The surface this nanobody covers on its target, a SnoaL-like domain-containing protein from Psilocybe, is made of a loop with charged and nonpolar residues, a neighbouring strand, the face of a helix, and a largely nonpolar stretch near the C-terminus.

Target sequence: MSTSEITRQVAQEWFGYVQNHHYEKLDALATPTANWWVGGSKDKIPVAGDMPYPQRRQSTQQLNEGADKSSTELVGLTVDGSVAVLEVHRTLDGPGEKHYDTYAIVKLILNEEGKIQEVREYLDFFALFKYLGVPGF

Starting nanobody: QVQLVESGGGLVQPGGSLRLSCAASGFTISGYDMNWYRQVPGQGLEWVTSINVGGNADYADSVKGRFTVSRDNPKSTVSLQMNSLKPEDTGVYYCMAQLATNPYKWHWGQGTQVTVSS

Backbone model:
Amino acid sequence: MSTSEITRQVAQEWFGYVQNHHYEKLDALATPTANWWVGGSKDKIPVAGDMPYPQRRQSTQQLNEGADKSSTELVGLTVDGSVAVLEVHRTLDGPGEKHYDTYAIVKLILNEEGKIQEVREYLDFFALFKYLGVPGF
Amino acid sequence: QVQLVESGGGLVQPGGSLRLSCAASGFTISGYDMNWYRQVPGQGLEWVTSINVGGNADYADSVKGRFTVSRDNPKSTVSLQMNSLKPEDTGVYYCMAQLATNPYKWHWGQGTQVTVSS
């Protein structure tokens, strides 16, 4: 298989595990030292920054499991070499009639062995902060 | 039941000082990075300062040299000393505890009003 074919397969597995709530299987797709970065424009945006992949995966799992309903749909997948870019549509219905309905970009960067070494996530902080009850949102 | 309660806000003239306090109940702050944010009229929510689990503080450029954050883990309190206050420091100041190991696990206080006006 070409590098792009391997990358596409891994990205599809990664997304499938997210979509179907198989969070425990996500760690096997990544290296032990993989990093998961969430982009942010401010020095101290509460969610933004680098975090070990297993720890960020667990945090994401807890956020979704805390919702009454959650869904993730794949809008698009672009692959070039060892890089995959997923556009996803995420919906959360939380306690107290909280609702999150917006889009994110998730970039997966694989190493030479076809394992995820880096995740770079770009999300809508306005939607997230409103959902999480940050003052002023 | 977890709660953060801010106090010490008020009206002060430019150049004055205030000391804010944040008291935690229902948890201990020792595993948390402790933060101050402010809601400034017309500018939205703004990070002011943090003091991490190790006691290292960091400050927004706009408050460096004027504000000092401290924590007292045994008393579950955080303090913000604000000196040389300016009208642009006016806002609602929120204490926020963020678990060092999970960035989505946080507790916010109700806020305390600081008004700097002549």

Both chains are numbered sequentially, with no antibody numbering scheme. The structures and binding outcomes here all come from computational prediction, not from measurement.

At the start, the binder's CDR3 lies across target P46 and V47 in the loop, M51 in the strand, S59, Q62 and L63 on the helix, and the region around L128 and L132. Its framework meets target D43, K44, P46 and the C-terminal tail. Each mutant is made from the baseline, meaning the best design so far, and compared with it. Mutations are always in the binder.

Q: What does D58Y/Y104W do to the starting design?

A: Predicted binding is weaker. In the baseline, D58 in CDR2 only grazes target K44, while Y104 in CDR3 rests against target V47, S59, L63 and L128. The mutant cannot be placed reliably, so its contacts are unknown. Both side chains grow, and either could be responsible. The baseline stays.

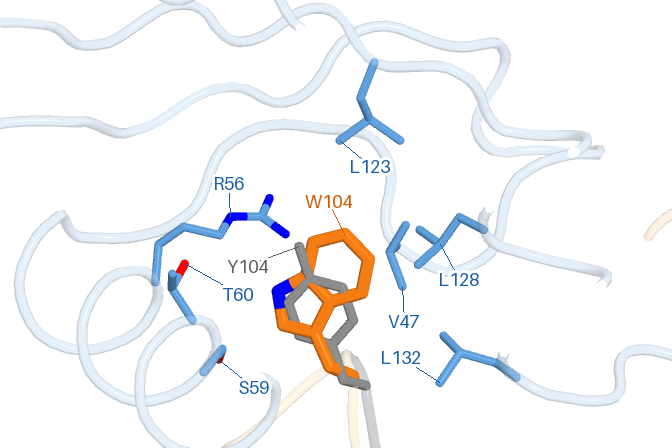
Y104W near target V47, S59 and L128, with the old side chain in gray, the new one in orange and target residues in blue. In every panel, a dashed line is a polar contact in that particular model; a bond that most other predictions lack is treated as absent in the text.

Q: How does Y104A fare?

A: The modelled interface deteriorates sharply, and no dependable binding arrangement emerges. Alanine removes the ring that reaches target V47, S59, L63 and L128. Because this is the only mutation, it suggests that filling this mostly nonpolar spot is central to the interface. The binder keeps Y104.

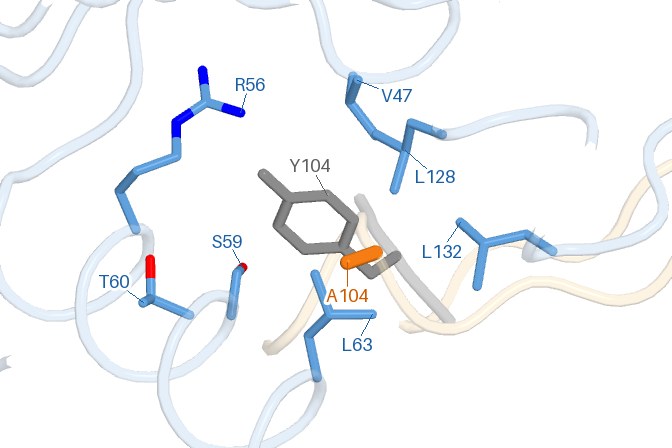
Y104A with target V47, S59, L63 and L128 among the surrounding residues.

Q: What happens with N102T/Y104N?

A: This mutant is predicted to bind far more weakly and is dropped. In CDR3, the original N102 hydrogen-bonds to target S59 and Q62. Threonine has a shorter reach, and asparagine at 104 offers a small polar group in place of a ring. Either could hurt, and the mutant's position is too uncertain to tell which does.

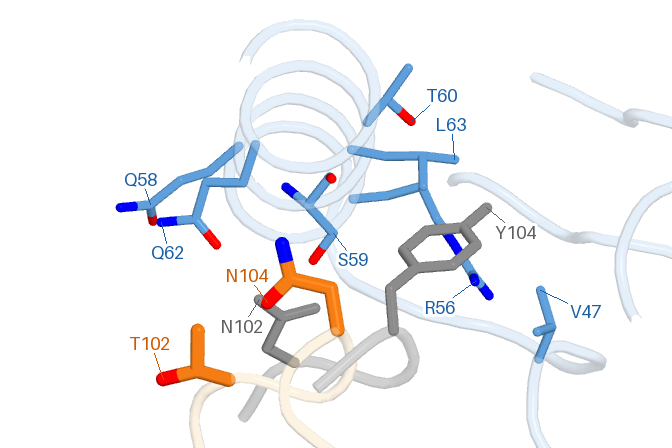
N102T/Y104N laid onto the earlier design's pose, near target V47, S59, Q62 and L63.

Q: What is the effect of A100V, in CDR3?

A: Predicted binding is essentially unchanged. A100 just brushes target Q55, whereas V100 forms a backbone hydrogen bond with it. That bond brings no clear benefit, and the extra methyl groups seem to find nothing to lie against. The baseline keeps alanine.

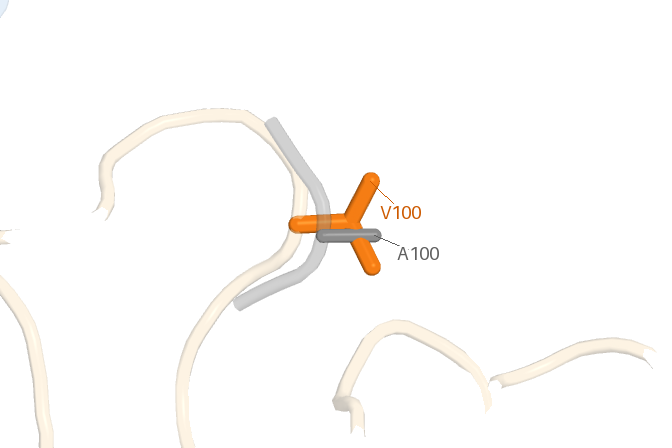
A100V, with no target residue close enough to be drawn.

Q: How does the design respond to W106L, also in CDR3?

A: The modelled interface improves. W106 presses against target P46, V47, F129, L132 and V134, while leucine makes only light contact with P46, L132 and V134. Hydrogen bonds from binder Q98 to the target P46 backbone and from binder N102 to target S59 also disappear. These losses do not explain the gain, though tryptophan may be an awkward fit. W106L enters the baseline.

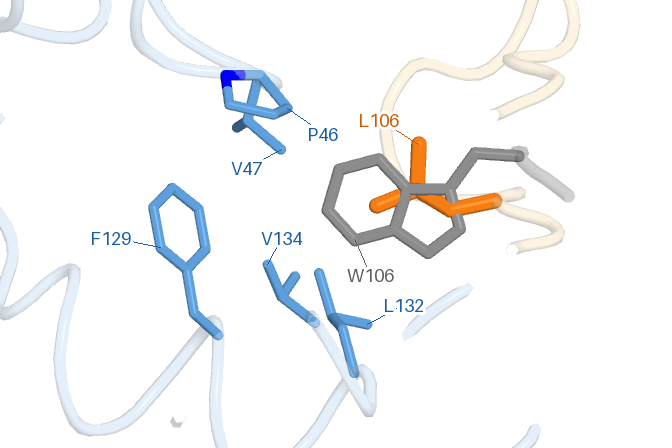
W106L beside target P46, V47, F129, L132 and V134.

Q: What does Y104F do on this baseline?

A: It is expected to reduce affinity. Phenylalanine meets the same target residues as tyrosine, V47, S59, L63 and L128, and binder P103 gains contact with V47. The only chemical difference is the missing hydroxyl, which therefore appears useful, although the contacts do not show why. Tyrosine stays.

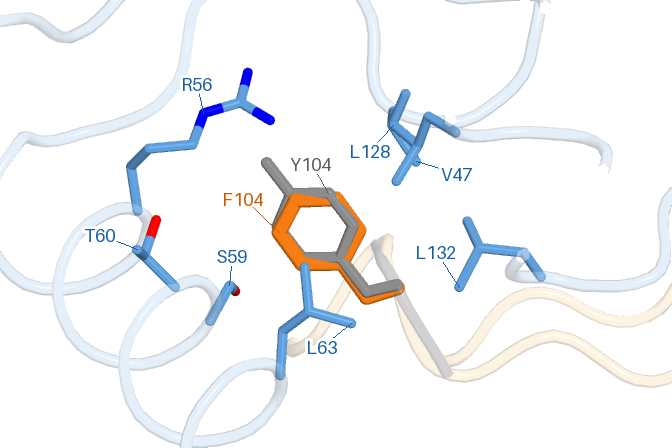
Y104F among target V47, R56, S59, L63 and L128.

Q: And Y104W on its own?

A: The mutant is predicted to bind more weakly and is set aside. Tryptophan keeps the tyrosine's partners and also reaches target L123. Elsewhere, binder W47 trades contact with target K44 for a backbone hydrogen bond to D43, binder Q98 regains its bond to the P46 backbone, and binder N102 settles against target Q62. The added contacts do not account for the result; the site may prefer tyrosine's shape and hydroxyl to extra bulk.

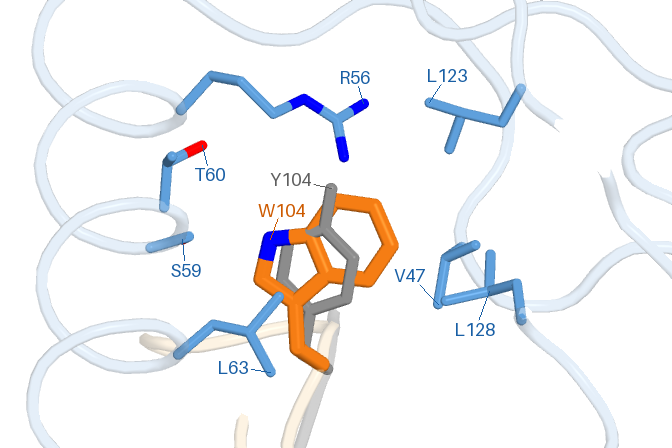
Y104W near target V47, S59, L63, L123 and L128.

Q: What comes of N102Q/Y104F?

A: Predicted binding is much weaker, with no trustworthy placement on the target. Baseline N102 lies against target S59 and hydrogen-bonds to Q62, and glutamine moves that amide one carbon farther out. Y104F alone costs less on the same baseline, so the longer side chain at 102 probably adds to the damage. Neither mutation is kept.

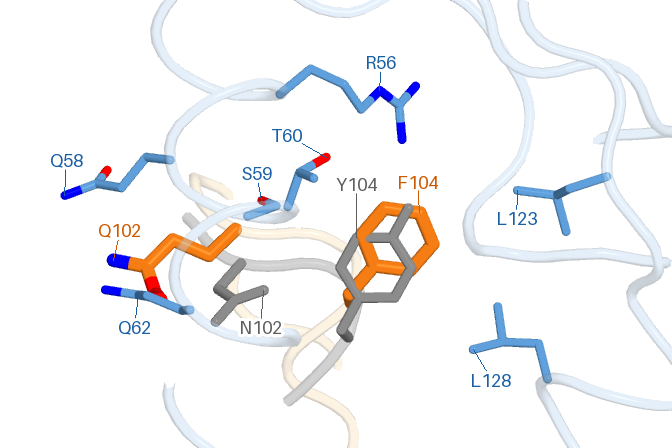
N102Q/Y104F near target R56, S59, Q62 and L128.

Q: How does D58N/P103R compare with the baseline?

A: The modelled interface is about as good as before. Binder D58 sits near the like-charged target D43; asparagine removes that charge but makes no lasting contact. In CDR3, P103 touches target M51 and S59, while arginine keeps M51 and forms a backbone hydrogen bond with S59. Binder N102 also gains contact with target Q62. These plausible benefits yield no net advantage, and the baseline stands.

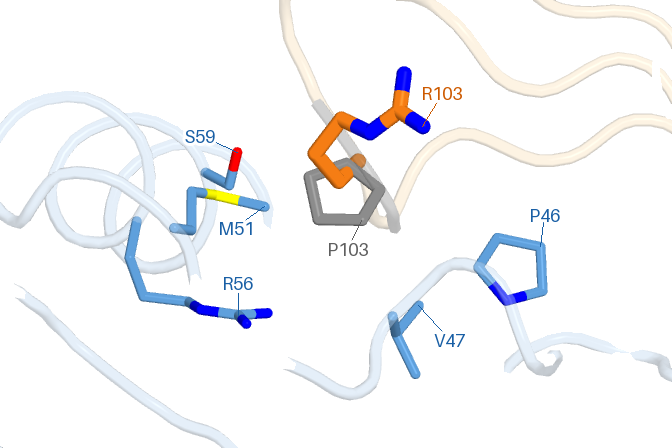
P103R near target P46, V47, M51, R56 and S59.

Q: What about Q98V/Y104S?

A: The pair is expected to reduce affinity greatly and is discarded. Baseline Q98, in CDR3, only skims target P46 and V47, whereas Y104 is well surrounded. No reliable complex is obtained for the mutant. Serine has a hydroxyl but no ring, so the result resembles Y104A, although valine may contribute too.

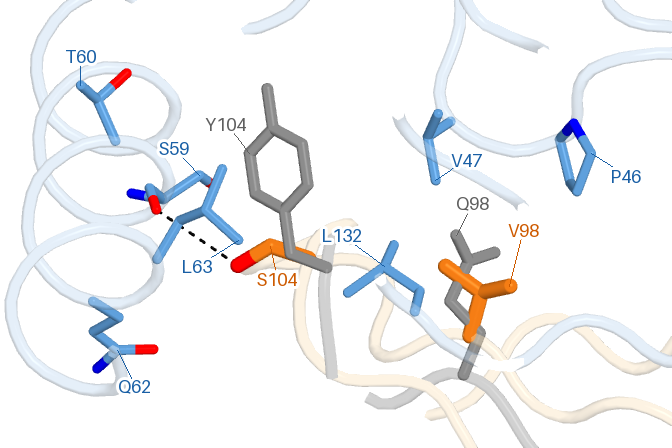
Q98V/Y104S near target P46, V47, S59 and L63.

Q: Where does N102Q/Y104N leave the design?

A: The modelled interface deteriorates severely, and the binder's position becomes uncertain. The mutations alter both the amide that bonds to target Q62 and the ring that lies by V47, L63 and L128. Their effects cannot be separated, but asparagine is an unlikely match for those nonpolar residues. The baseline is unchanged.

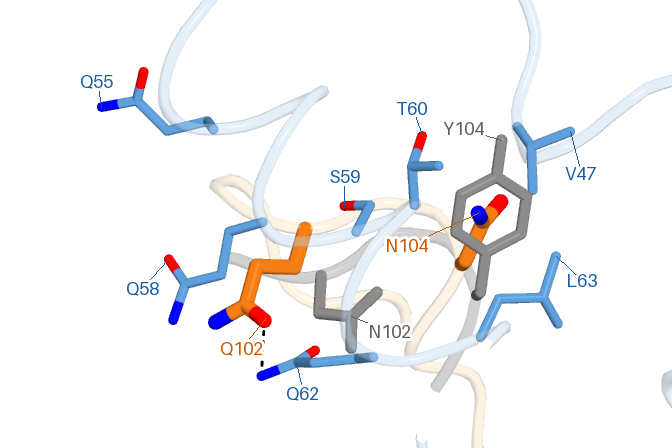
N102Q/Y104N near target V47, S59, Q62 and L63.

Q: What does Q98P do?

A: Predicted binding weakens. Proline gives up the light contact with target P46 and V47, and binder M96 loses P46 too. Framework Q39 and L45 pick up target G136 and F137, evidently without compensating. Proline lacks a backbone NH and restricts the chain, so it may distort the base of CDR3. It is not retained.

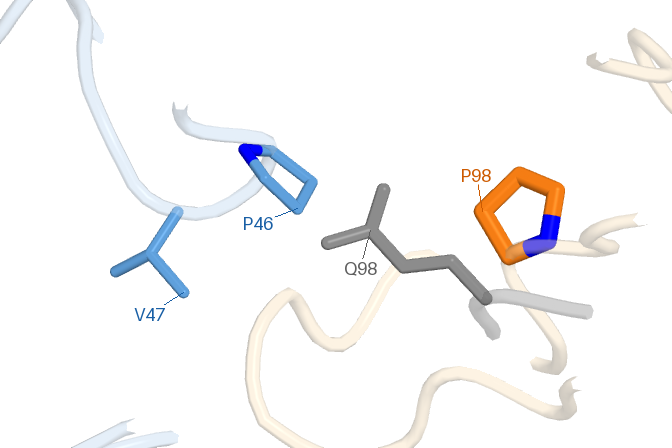
Q98P beside target P46 and V47.

Q: What follows from Q98H/A100T?

A: This mutant is predicted to bind more tightly. Histidine lies against target P46, which glutamine only brushed, and a flat ring is a reasonable partner for proline. Position 100 has no persistent contact before or after. Elsewhere, binder Y37 gains target I45, Y104 gains L132, and T101 forms a backbone hydrogen bond with S59. Neither mutation is tested alone, so they share the credit, and both join the baseline.

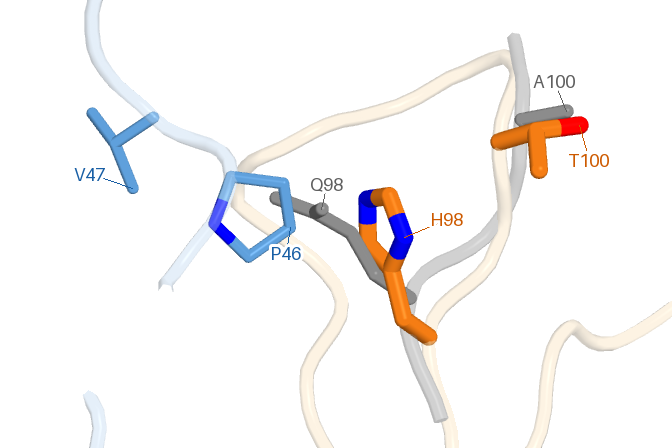
Q98H/A100T with target P46 and V47.

Q: How does P103F perform?

A: The modelled interface deteriorates. Proline contacts target M51 and S59; phenylalanine keeps M51, adds P46 and V47, and makes a backbone hydrogen bond with S59. However, binder Y37 loses its bond to the target K44 backbone, T101 loses its bond to S59, and N102 shifts its packing from S59 to Q62. The ring may gain its contacts at its neighbours' expense. Proline stays.

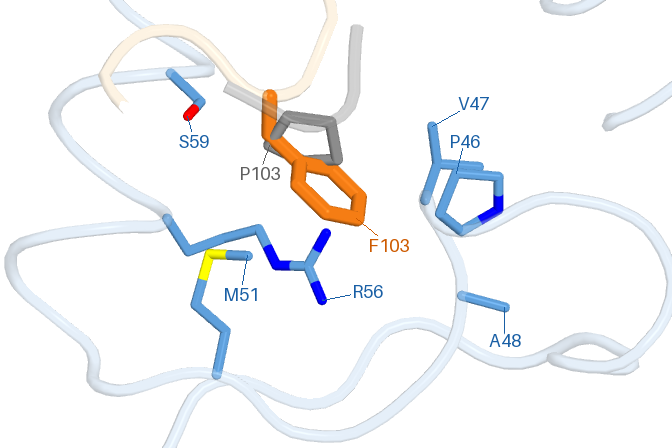
P103F near target P46, V47, M51 and S59.

Q: What is the result of L106M?

A: It is expected to enhance affinity. In the current baseline leucine rests on target P46, while methionine lies against L132, which binder Y104 now stops touching. A flexible, unbranched nonpolar chain may fit this spot more easily than either leucine or tryptophan. M106 is carried forward.

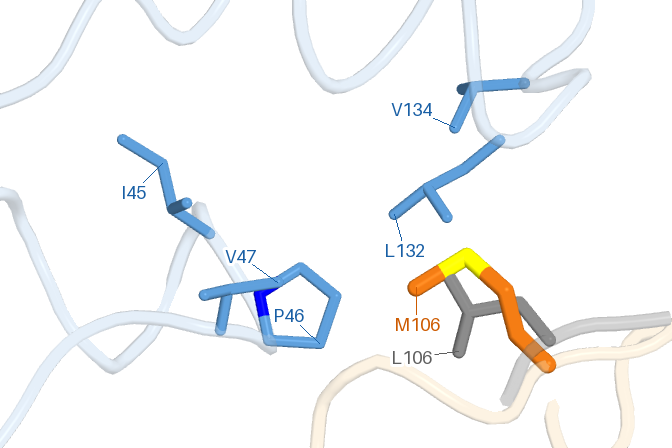
L106M among target I45, P46, V47, L132 and V134.

Q: What happens with H98W/M106Q?

A: Predicted binding is far weaker. Tryptophan contacts target P46, as histidine does, without adding a partner. Glutamine loses methionine's close fit with L132 and only grazes it, along with P46, V47 and V134. A polar amide in these nonpolar surroundings is a likely cost, but the larger ring at 98 may share the blame. The baseline holds.

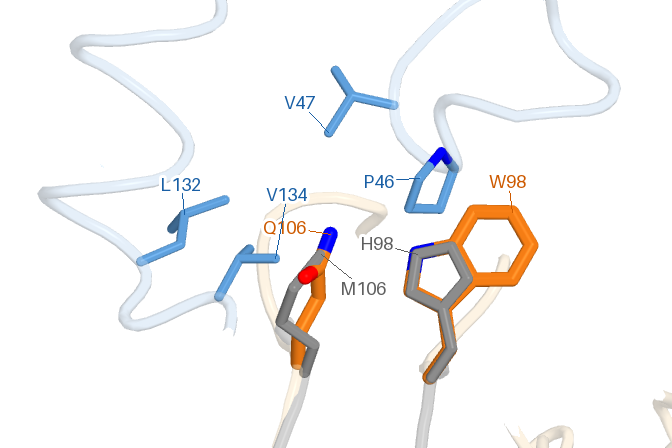
H98W/M106Q near target P46, V47, L132 and V134.

Q: What does G54Y/L99D do?

A: The modelled interface improves, and both mutations are kept. Neither position 54 in CDR2 nor 99 in CDR3 contacts the target consistently, before or after. The gains appear elsewhere: binder Y37 meets target K44, M106 meets I45, and Y104 hydrogen-bonds to R56. An indirect effect on loop shape is possible, but the contacts do not reveal which mutation is responsible.

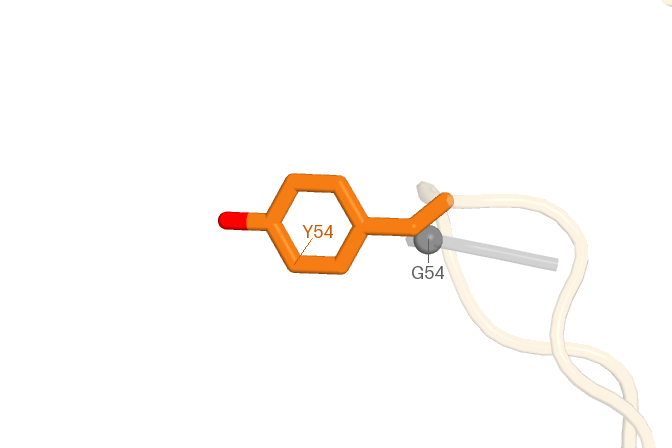
G54Y, with no target residue near enough to be drawn.

The best design overall carries G54Y/Q98H/L99D/A100T/W106M. It is predicted to bind far more tightly than the starting nanobody, and its interface is modelled with confidence.

Final nanobody: QVQLVESGGGLVQPGGSLRLSCAASGFTISGYDMNWYRQVPGQGLEWVTSINVYGNADYADSVKGRFTVSRDNPKSTVSLQMNSLKPEDTGVYYCMAHDTTNPYKMHWGQGTQVTVSS

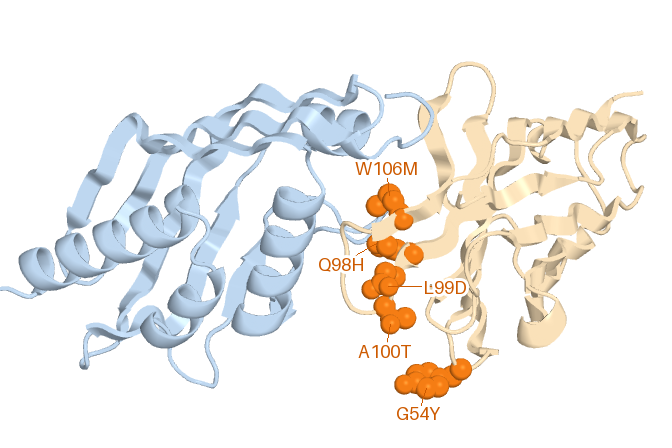
The final complex, with the target in pale blue, the binder in pale orange and side chains that differ from the start as orange spheres.

Against this target, the predictions favor above all a tyrosine at binder position 104. Its ring lies among target V47, R56, S59, L63 and L128, and it hydrogen-bonds to R56 in the final model. Beside it, they favor keeping N102 for its bond to target Q62 and P103 against target M51. Position 106 does best with a flexible nonpolar methionine against target I45 and L132. Histidine at 98 suits target P46, though its benefit is seen only together with T100, and Y54 and D99 likewise help as a pair.

The framework also carries part of the modelled interface, although these positions are never varied. Binder Y37 and L45 hydrogen-bond to target K44, while L45, Y94 and W108 cover target P135 and the tryptophan extends to I45, G133 and V134.

The predictions argue most strongly against losing the ring at 104, and also against phenylalanine or tryptophan there. They disfavor proline at 98, phenylalanine at 103 and tryptophan at 106. Glutamine at 102 or 106 is suspect, but appears only in double mutants. On this surface, a side chain that fits without disturbing its neighbours seems to matter more than one that touches more of the target.